The starting design was a 94-residue helical minibinder, modelled with its third and fourth helices against the strands and adjoining loops of uncharacterized protein C338.12 from Schizosaccharomyces pombe.

Target: MSQKSYIVQLKDSVDPASMDKIKSDLEASGAKIGHTYDTVFKGFSVSLPENAVDALSAHPEIQHFEPDQEMHTMKKD

Starting design: SLRRAVRRARRDLEEIRRAIEAGDFREAVRRMRRLINGELGVTESPELKEILRILLRFLDRKARRGVFNDEEKGRRFLRIAFKHLAKVVELIAQ

The two are predicted to dock like this:
């Protein structure tokens, strides 16, 4: 299954327990959590199967997410 | 001195903010890239370096996808990028 990587920014009000719940929910959808960020923004990197990307939209605590895979500027696009 | 470098970076941020609000997104991106590369040269923090590199990748991707040709989408993204870059500058300044 093709994986897509994202940087996920959470709302600044999110506490560690809520962040852990979000990570666990995403892992249940097939995600692999990478690095956790807390100095500049609250968030984490994540790799998801393409069929699980909608899971990112299901969490209101997520303020913003952006693709962050090395672009395959070759032909896939 | 450190104080002078911080004032310079904050001035750079203000110029970036003005360019974003004026809709001059090419200028804003050019200035952001310059500031990010400068900060990459001075910070020893692996996390801050990673975030700075992430910002560069986002700027490149958005430019390639034509985001900065759209006033609403370009301004929205650049405001987010600006907020993060400003925080990095302050953390490096200590």
């Amino acid at each position: 299954m093709s994986q897509k990587s994202y940087i996920v920014q959470l709302k600044d009000s999110v506490d560690p327990a809520s962040m852990d719940k979000i990570k666990s929910d995403l892992e249940a959808s097939g995600a692999k959590i990478g690095h956790t960020y807390d100095t500049v923004f609250k968030g984490f990197s994540v790799s998801l199967p393409e069929n699980a990307v909608d899971a990112l939209s299901a969490h209101p605590e997520i303020q913003h997410f952006e693709p962050d895979q090395e672009m395959h500027t070759m032909k896939k696009d | 001195s450190l104080r002078r470098a911080v004032r310079r970076a904050r001035r750079d941020l203000e110029e970036i903010r003005r360019a974003i609000e004026a809709g001059d997104f090419r200028e804003a991106v050019r200035r952001m890239r310059r500031l990010i590369n400068g900060e990459l040269g001075v910070t020893e923090s692996p996390e801050l370096k990673e975030i700075l590199r992430i910002l560069l990748r986002f700027l490149d991707r958005k430019a390639r996808r034509g985001v900065f040709n759209d006033e609403e989408k370009g301004r929205r993204f650049l405001r987010i990028a600006f907020k993060h870059l400003a925080k990095v500058v302050e953390l490096i300044a200590q």

On helix 3, binder I51, I54 and F58 covered target V40 and I7, while R57 and K62 formed salt bridges with target D68 and E66. On helix 4, H84, K87 and V88 gathered around target V40. All structures and binding outcomes here were predicted, not measured.

## Candidate 1

With G to A at position 41, E to D at 50 and K to M at 62, the binder was predicted to associate less readily than the starting design. D50 still touched target Y37 but sat near the like charge of target E70, and M62 gave up the salt bridge to target E66. No substitution could be blamed individually, and none was kept.

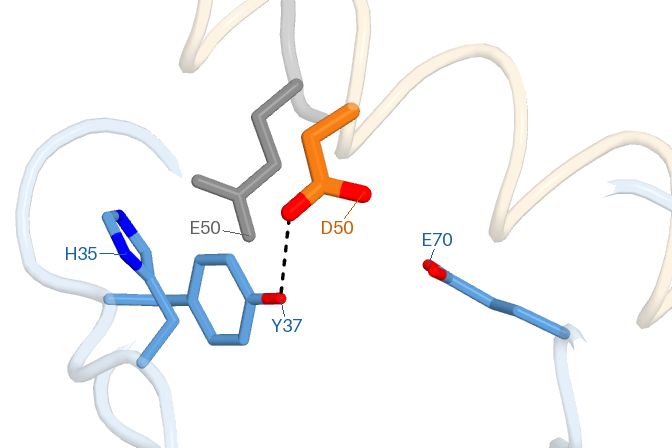
E to D at position 50 (old side chain gray, new orange), with target H35, Y37 and E70 in blue. Throughout, dashed lines are the polar contacts of just the one model drawn; a bond that most other predictions lack is treated as absent in the text.

## Candidate 2

When L to K at position 55 was introduced, the predicted verdict was improved binding. The leucine had made no steady contact, whereas lysine hydrogen-bonded to target Q9 and lay against target F41. Its long stem and polar tip plausibly suited this mixed surface. The pose shifted, bringing binder I51 and I54 onto target F41 too, and K55 was carried forward.

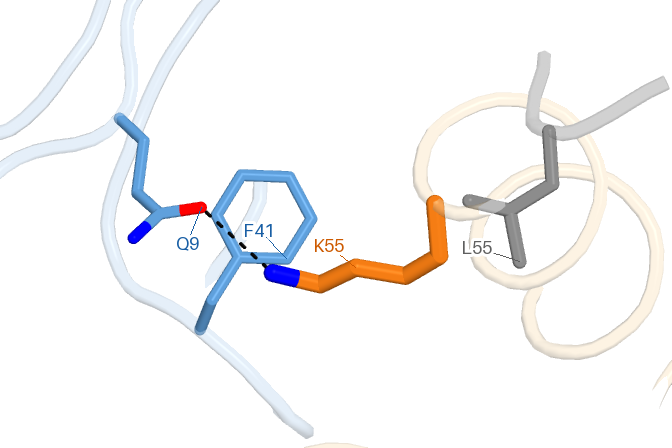
L to K at position 55, with target Q9 and F41.

## Candidate 3

The pair M to T at position 32 and G to A at 41 was computed to match the best design so far. Neither helix 2 position steadily touched the target before or after, and both substitutions were dropped.

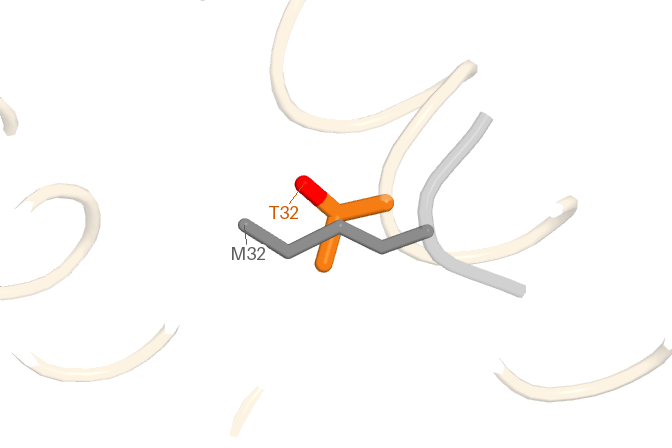
M to T at position 32, with no target residue nearby.

## Candidate 4

The variant with E to H at position 47 was predicted to associate less readily. Histidine preserved the hydrogen bond to target T39 and removed a like charge near target D38, so the contacts did not explain the decline. E47 stayed.

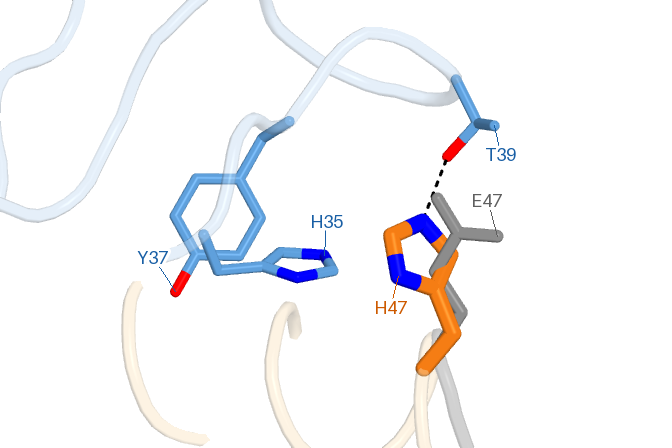
E to H at position 47, with target H35, Y37 and T39.

## Candidate 5

Introducing R to K at position 65 left predicted binding about the same. The lysine gained a salt bridge to target E66, but binder K62 came away from target H64, perhaps cancelling the benefit. R65 remained.

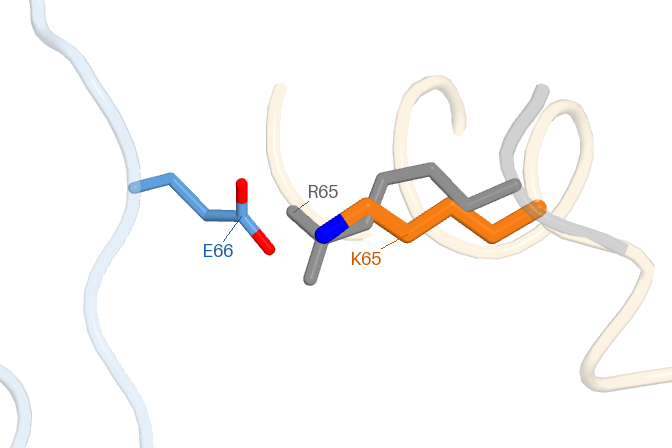
R to K at position 65, with target E66.

## Candidate 6

Alone, K to M at position 62 was predicted to fall far short of the best design so far. The lysine had rested against target H64; with methionine, the binder could not be placed reliably. A charged, polar tip seemed important here, and K62 stayed.

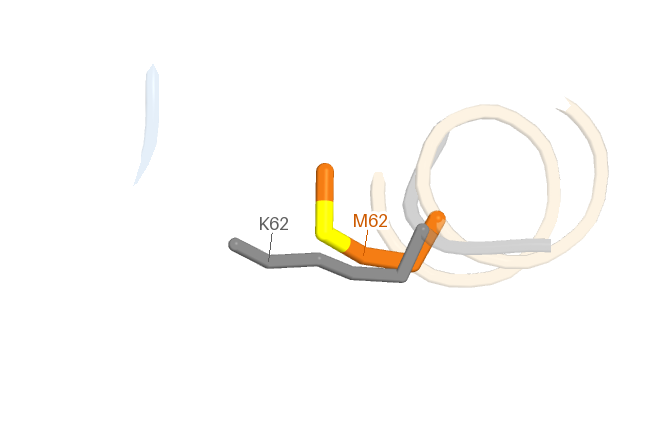
K to M at position 62, with the old binder overlaid on the new pose and no target residue nearby.

## Candidate 7

With E to D at position 50 and V to A at 89, the binder was expected to associate more readily. The shorter aspartate added packing to its hydrogen bond with target Y37, which binder I51 now also reached. A89 made no steady contact, though its contribution could not be separated. Both were carried forward. D50 had also appeared in the first candidate, a reminder that a losing combination does not rule out each member.

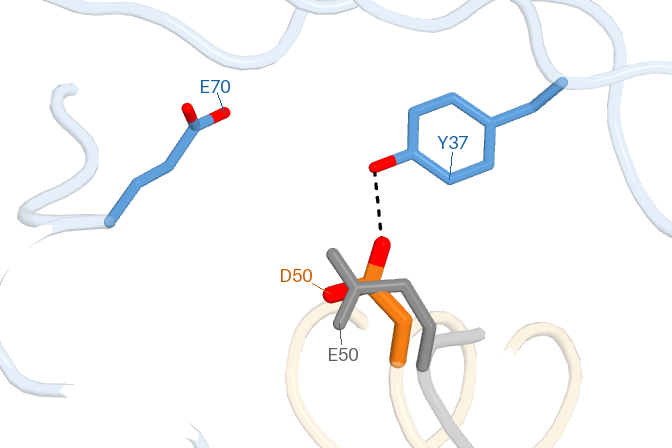
E to D at position 50, with target Y37 and E70.

## Candidate 8

When D to Q at position 50 was introduced, predicted binding was impaired. The longer, neutral glutamine still hydrogen-bonded to target Y37 but no longer nestled against it, and binder R53 lost its salt bridge to target D68. D50 stayed.

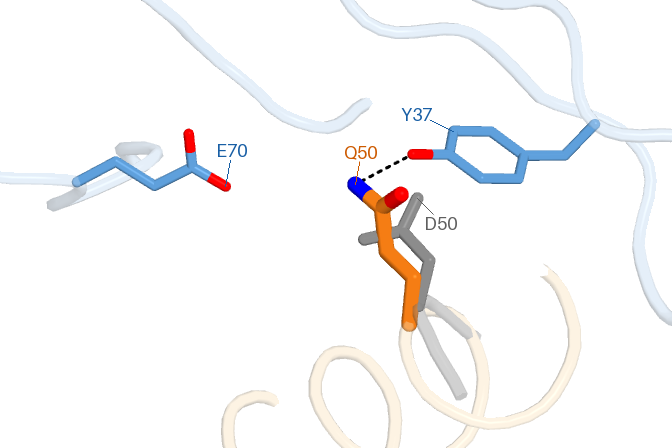
D to Q at position 50, with target Y37 and E70.

## Candidate 9

The pair D to V at position 50 and R to A at 53 was computed to underperform the best design so far. Valine only grazed target Y37, without a hydrogen bond, and alanine could not pair with target D68. Either loss might have mattered, and neither substitution was kept.

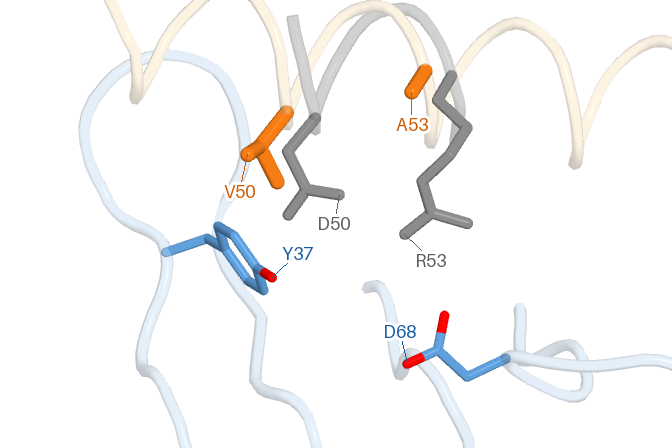
D to V at position 50 and R to A at 53, with target Y37 and D68.

## Candidate 10

The variant with K to N at position 87 was predicted to associate far less readily and was discarded. Lysine had leaned on target V40, presumably through its hydrocarbon stem. With the short, polar asparagine, no dependable pose emerged.

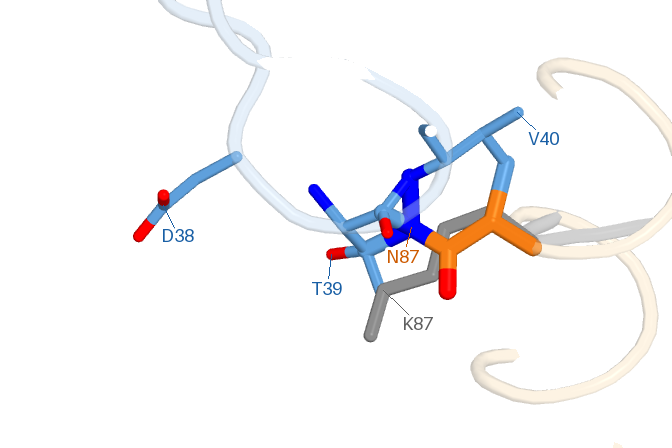
K to N at position 87, with target D38, T39 and V40 and the old binder overlaid on the new pose.

## Candidate 11

Introducing I to T at position 51 impaired modelled binding. Isoleucine had spanned target Y37, V40 and F41, while threonine reached only the last two. This hydrophobic patch probably preferred the larger, nonpolar side chain, so I51 remained.

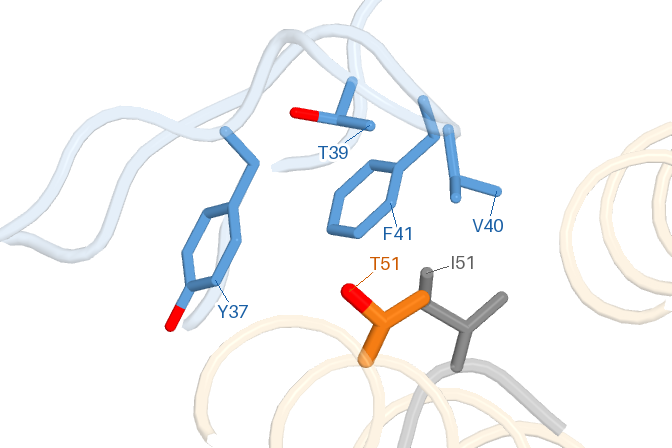
I to T at position 51, with target Y37, T39, V40 and F41.

## Candidate 12

The set F to Q at position 58, R to K at 61 and H to K at 84 was predicted to trail the best design so far by a wide margin. F58 had covered target I7, Q9, H64 and E66, and R61 had lain on target E66 and P67. H84 had linked target D12, V40 and F41. The variant had no trustworthy pose and was dropped, with the cost of each substitution unresolved.

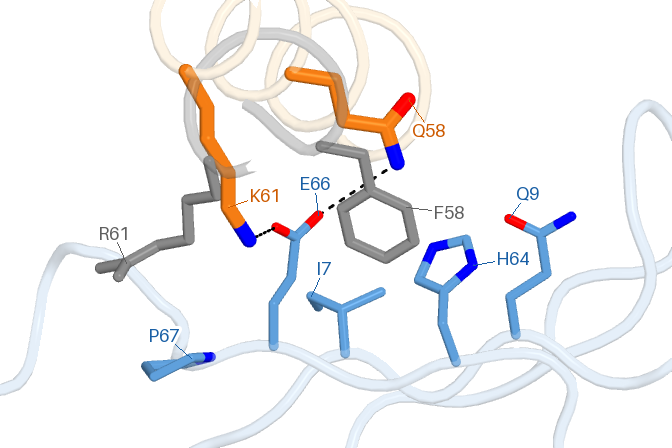
F to Q at position 58 and R to K at 61, with target I7, Q9, H64, E66 and P67.

## Candidate 13

With K to V at position 87, the binder was expected to associate about as readily as before. Valine maintained the contact with target V40. Taken with the asparagine result, this suggested that the position needed nonpolar surface more than charge. K87 was retained.

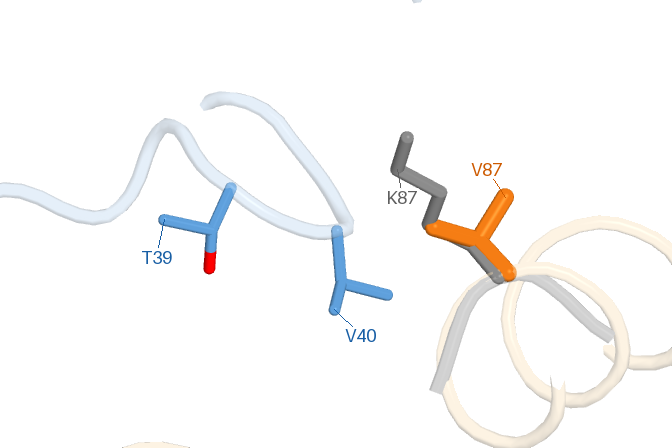
K to V at position 87, with target T39 and V40.

## Candidate 14

For D to H at position 50, the predicted verdict was impairment. Histidine kept both interactions with target Y37, but binder I51 lost that ring, and binder R53 switched from target D68 to E70. The added bulk may have disturbed its neighbours, and D50 stayed.

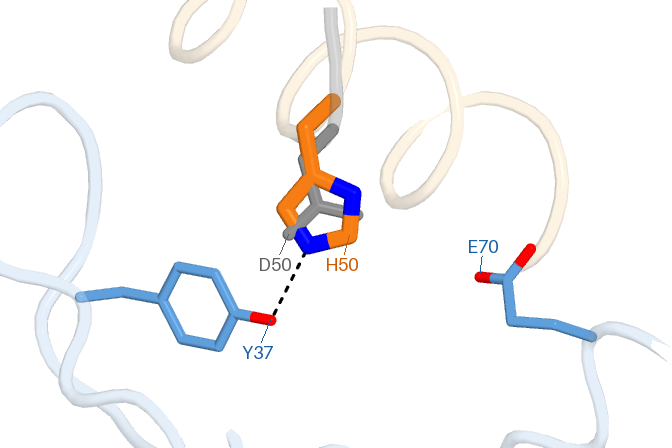
D to H at position 50, with target Y37 and E70.

## Candidate 15

The set F to I at position 58, I to S at 80 and K to V at 87 was computed to underperform badly and was dropped. Of the ring's former partners, I58 kept only target E66. S80 left target Q63, and binder K55 lost its hydrogen bond to target Q9. Because V87 alone had been tolerated, suspicion fell on the other two substitutions.

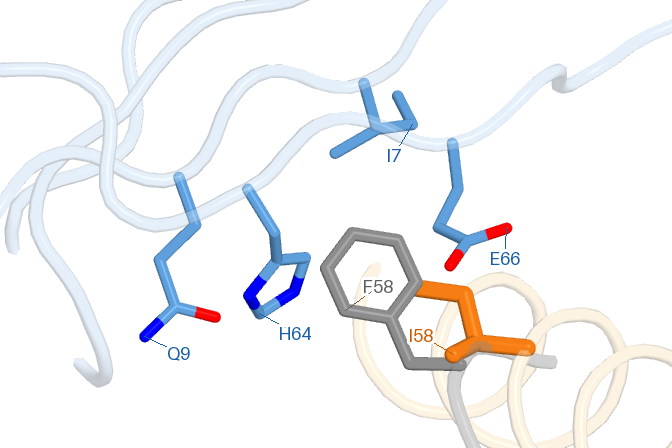
F to I at position 58, with target I7, Q9, H64 and E66.

## Candidate 16

The variant with I to T at position 80 was predicted to associate slightly more readily. Isoleucine had pressed against target Q63, whereas threonine merely brushed target Q9, D12 and Q63. A more polar side chain may have suited these polar surroundings, although the serine variant left open how small it could be. T80 was carried forward.

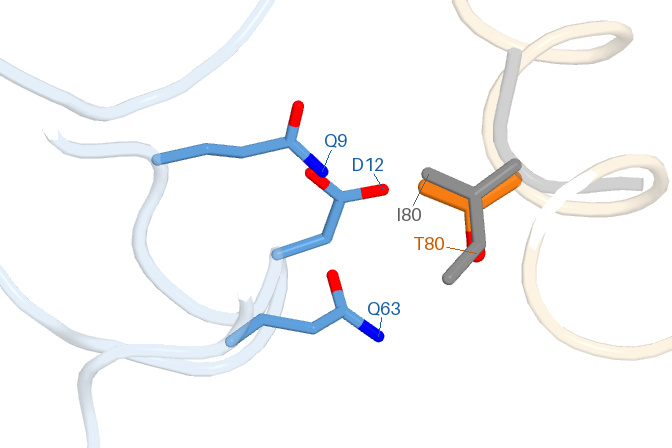
I to T at position 80, with target Q9, D12 and Q63.

## Candidate 17

Introducing E to R at position 71 impaired predicted binding. Neither side chain steadily touched the target, leaving the cost of this helix 4 charge reversal unexplained. E71 remained.

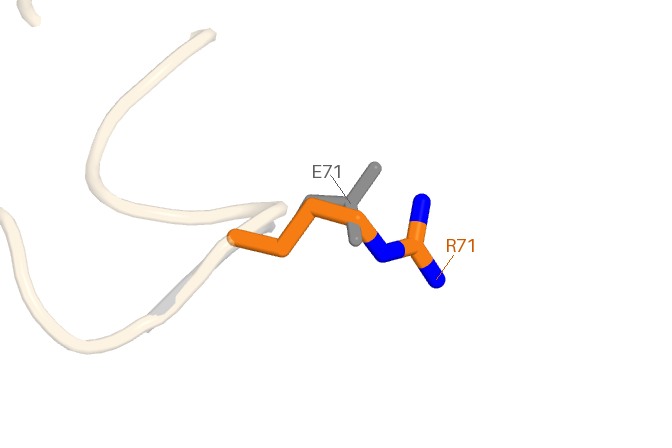
E to R at position 71, with no target residue nearby.

## Candidate 18

The set E to R at position 15, R to A at 64 and R to D at 76 was predicted to slightly outperform the best design so far. None of these positions had made steady contact, and now only D76 skimmed target Q63. Binder T80 gained a hydrogen bond to that glutamine, while binder R53 lost its salt bridge to target D68. All three were kept, without individual credit.

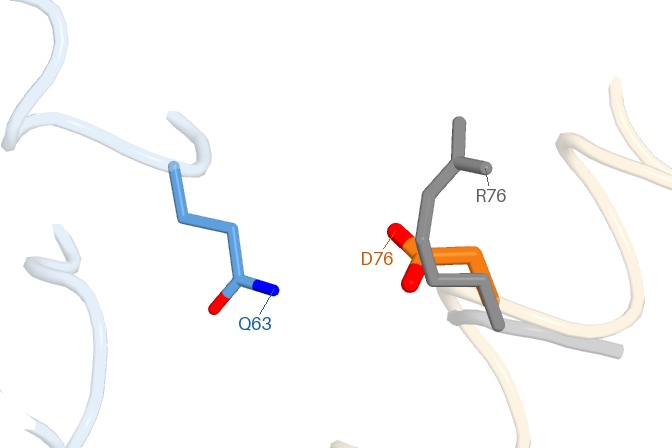
R to D at position 76, with target Q63.

## The resulting design

Candidate 18 was the best overall, predicted to bind far better than the start. It carried the new residues R15, D50, K55, A64, D76, T80 and A89.

Final design: SLRRAVRRARRDLERIRRAIEAGDFREAVRRMRRLINGELGVTESPELKDILRIKLRFLDRKAARGVFNDEEKGRDFLRTAFKHLAKVAELIAQ

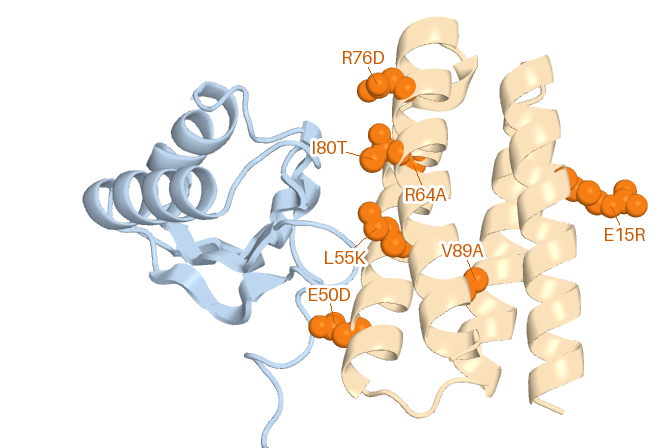
The final complex, with the target pale blue, the binder pale orange and side chains that differ from the start as orange spheres.

The predictions favored a binder that covered target I7, Y37, V40 and F41 with the nonpolar side chains of I51, I54, F58 and V88, supported by H84 and by lysine or valine at 87. Around this core, they favored lysine at 55 reaching target Q9 and F41, a short aspartate at 50 beside target Y37, glutamate at 47 beside target T39 and, slightly, threonine at 80 near target Q63. Binder R57, R61, K62 and R65 faced the acidic target E66 and D68, with K62, which also held target H64, best supported by a single substitution.

The predictions argued against methionine at 62, asparagine at 87, threonine at 51, histidine at 47, glutamine or histidine at 50, and arginine at 71. Removing the aromatic ring at 58 also looked costly, although it was only tested alongside other substitutions.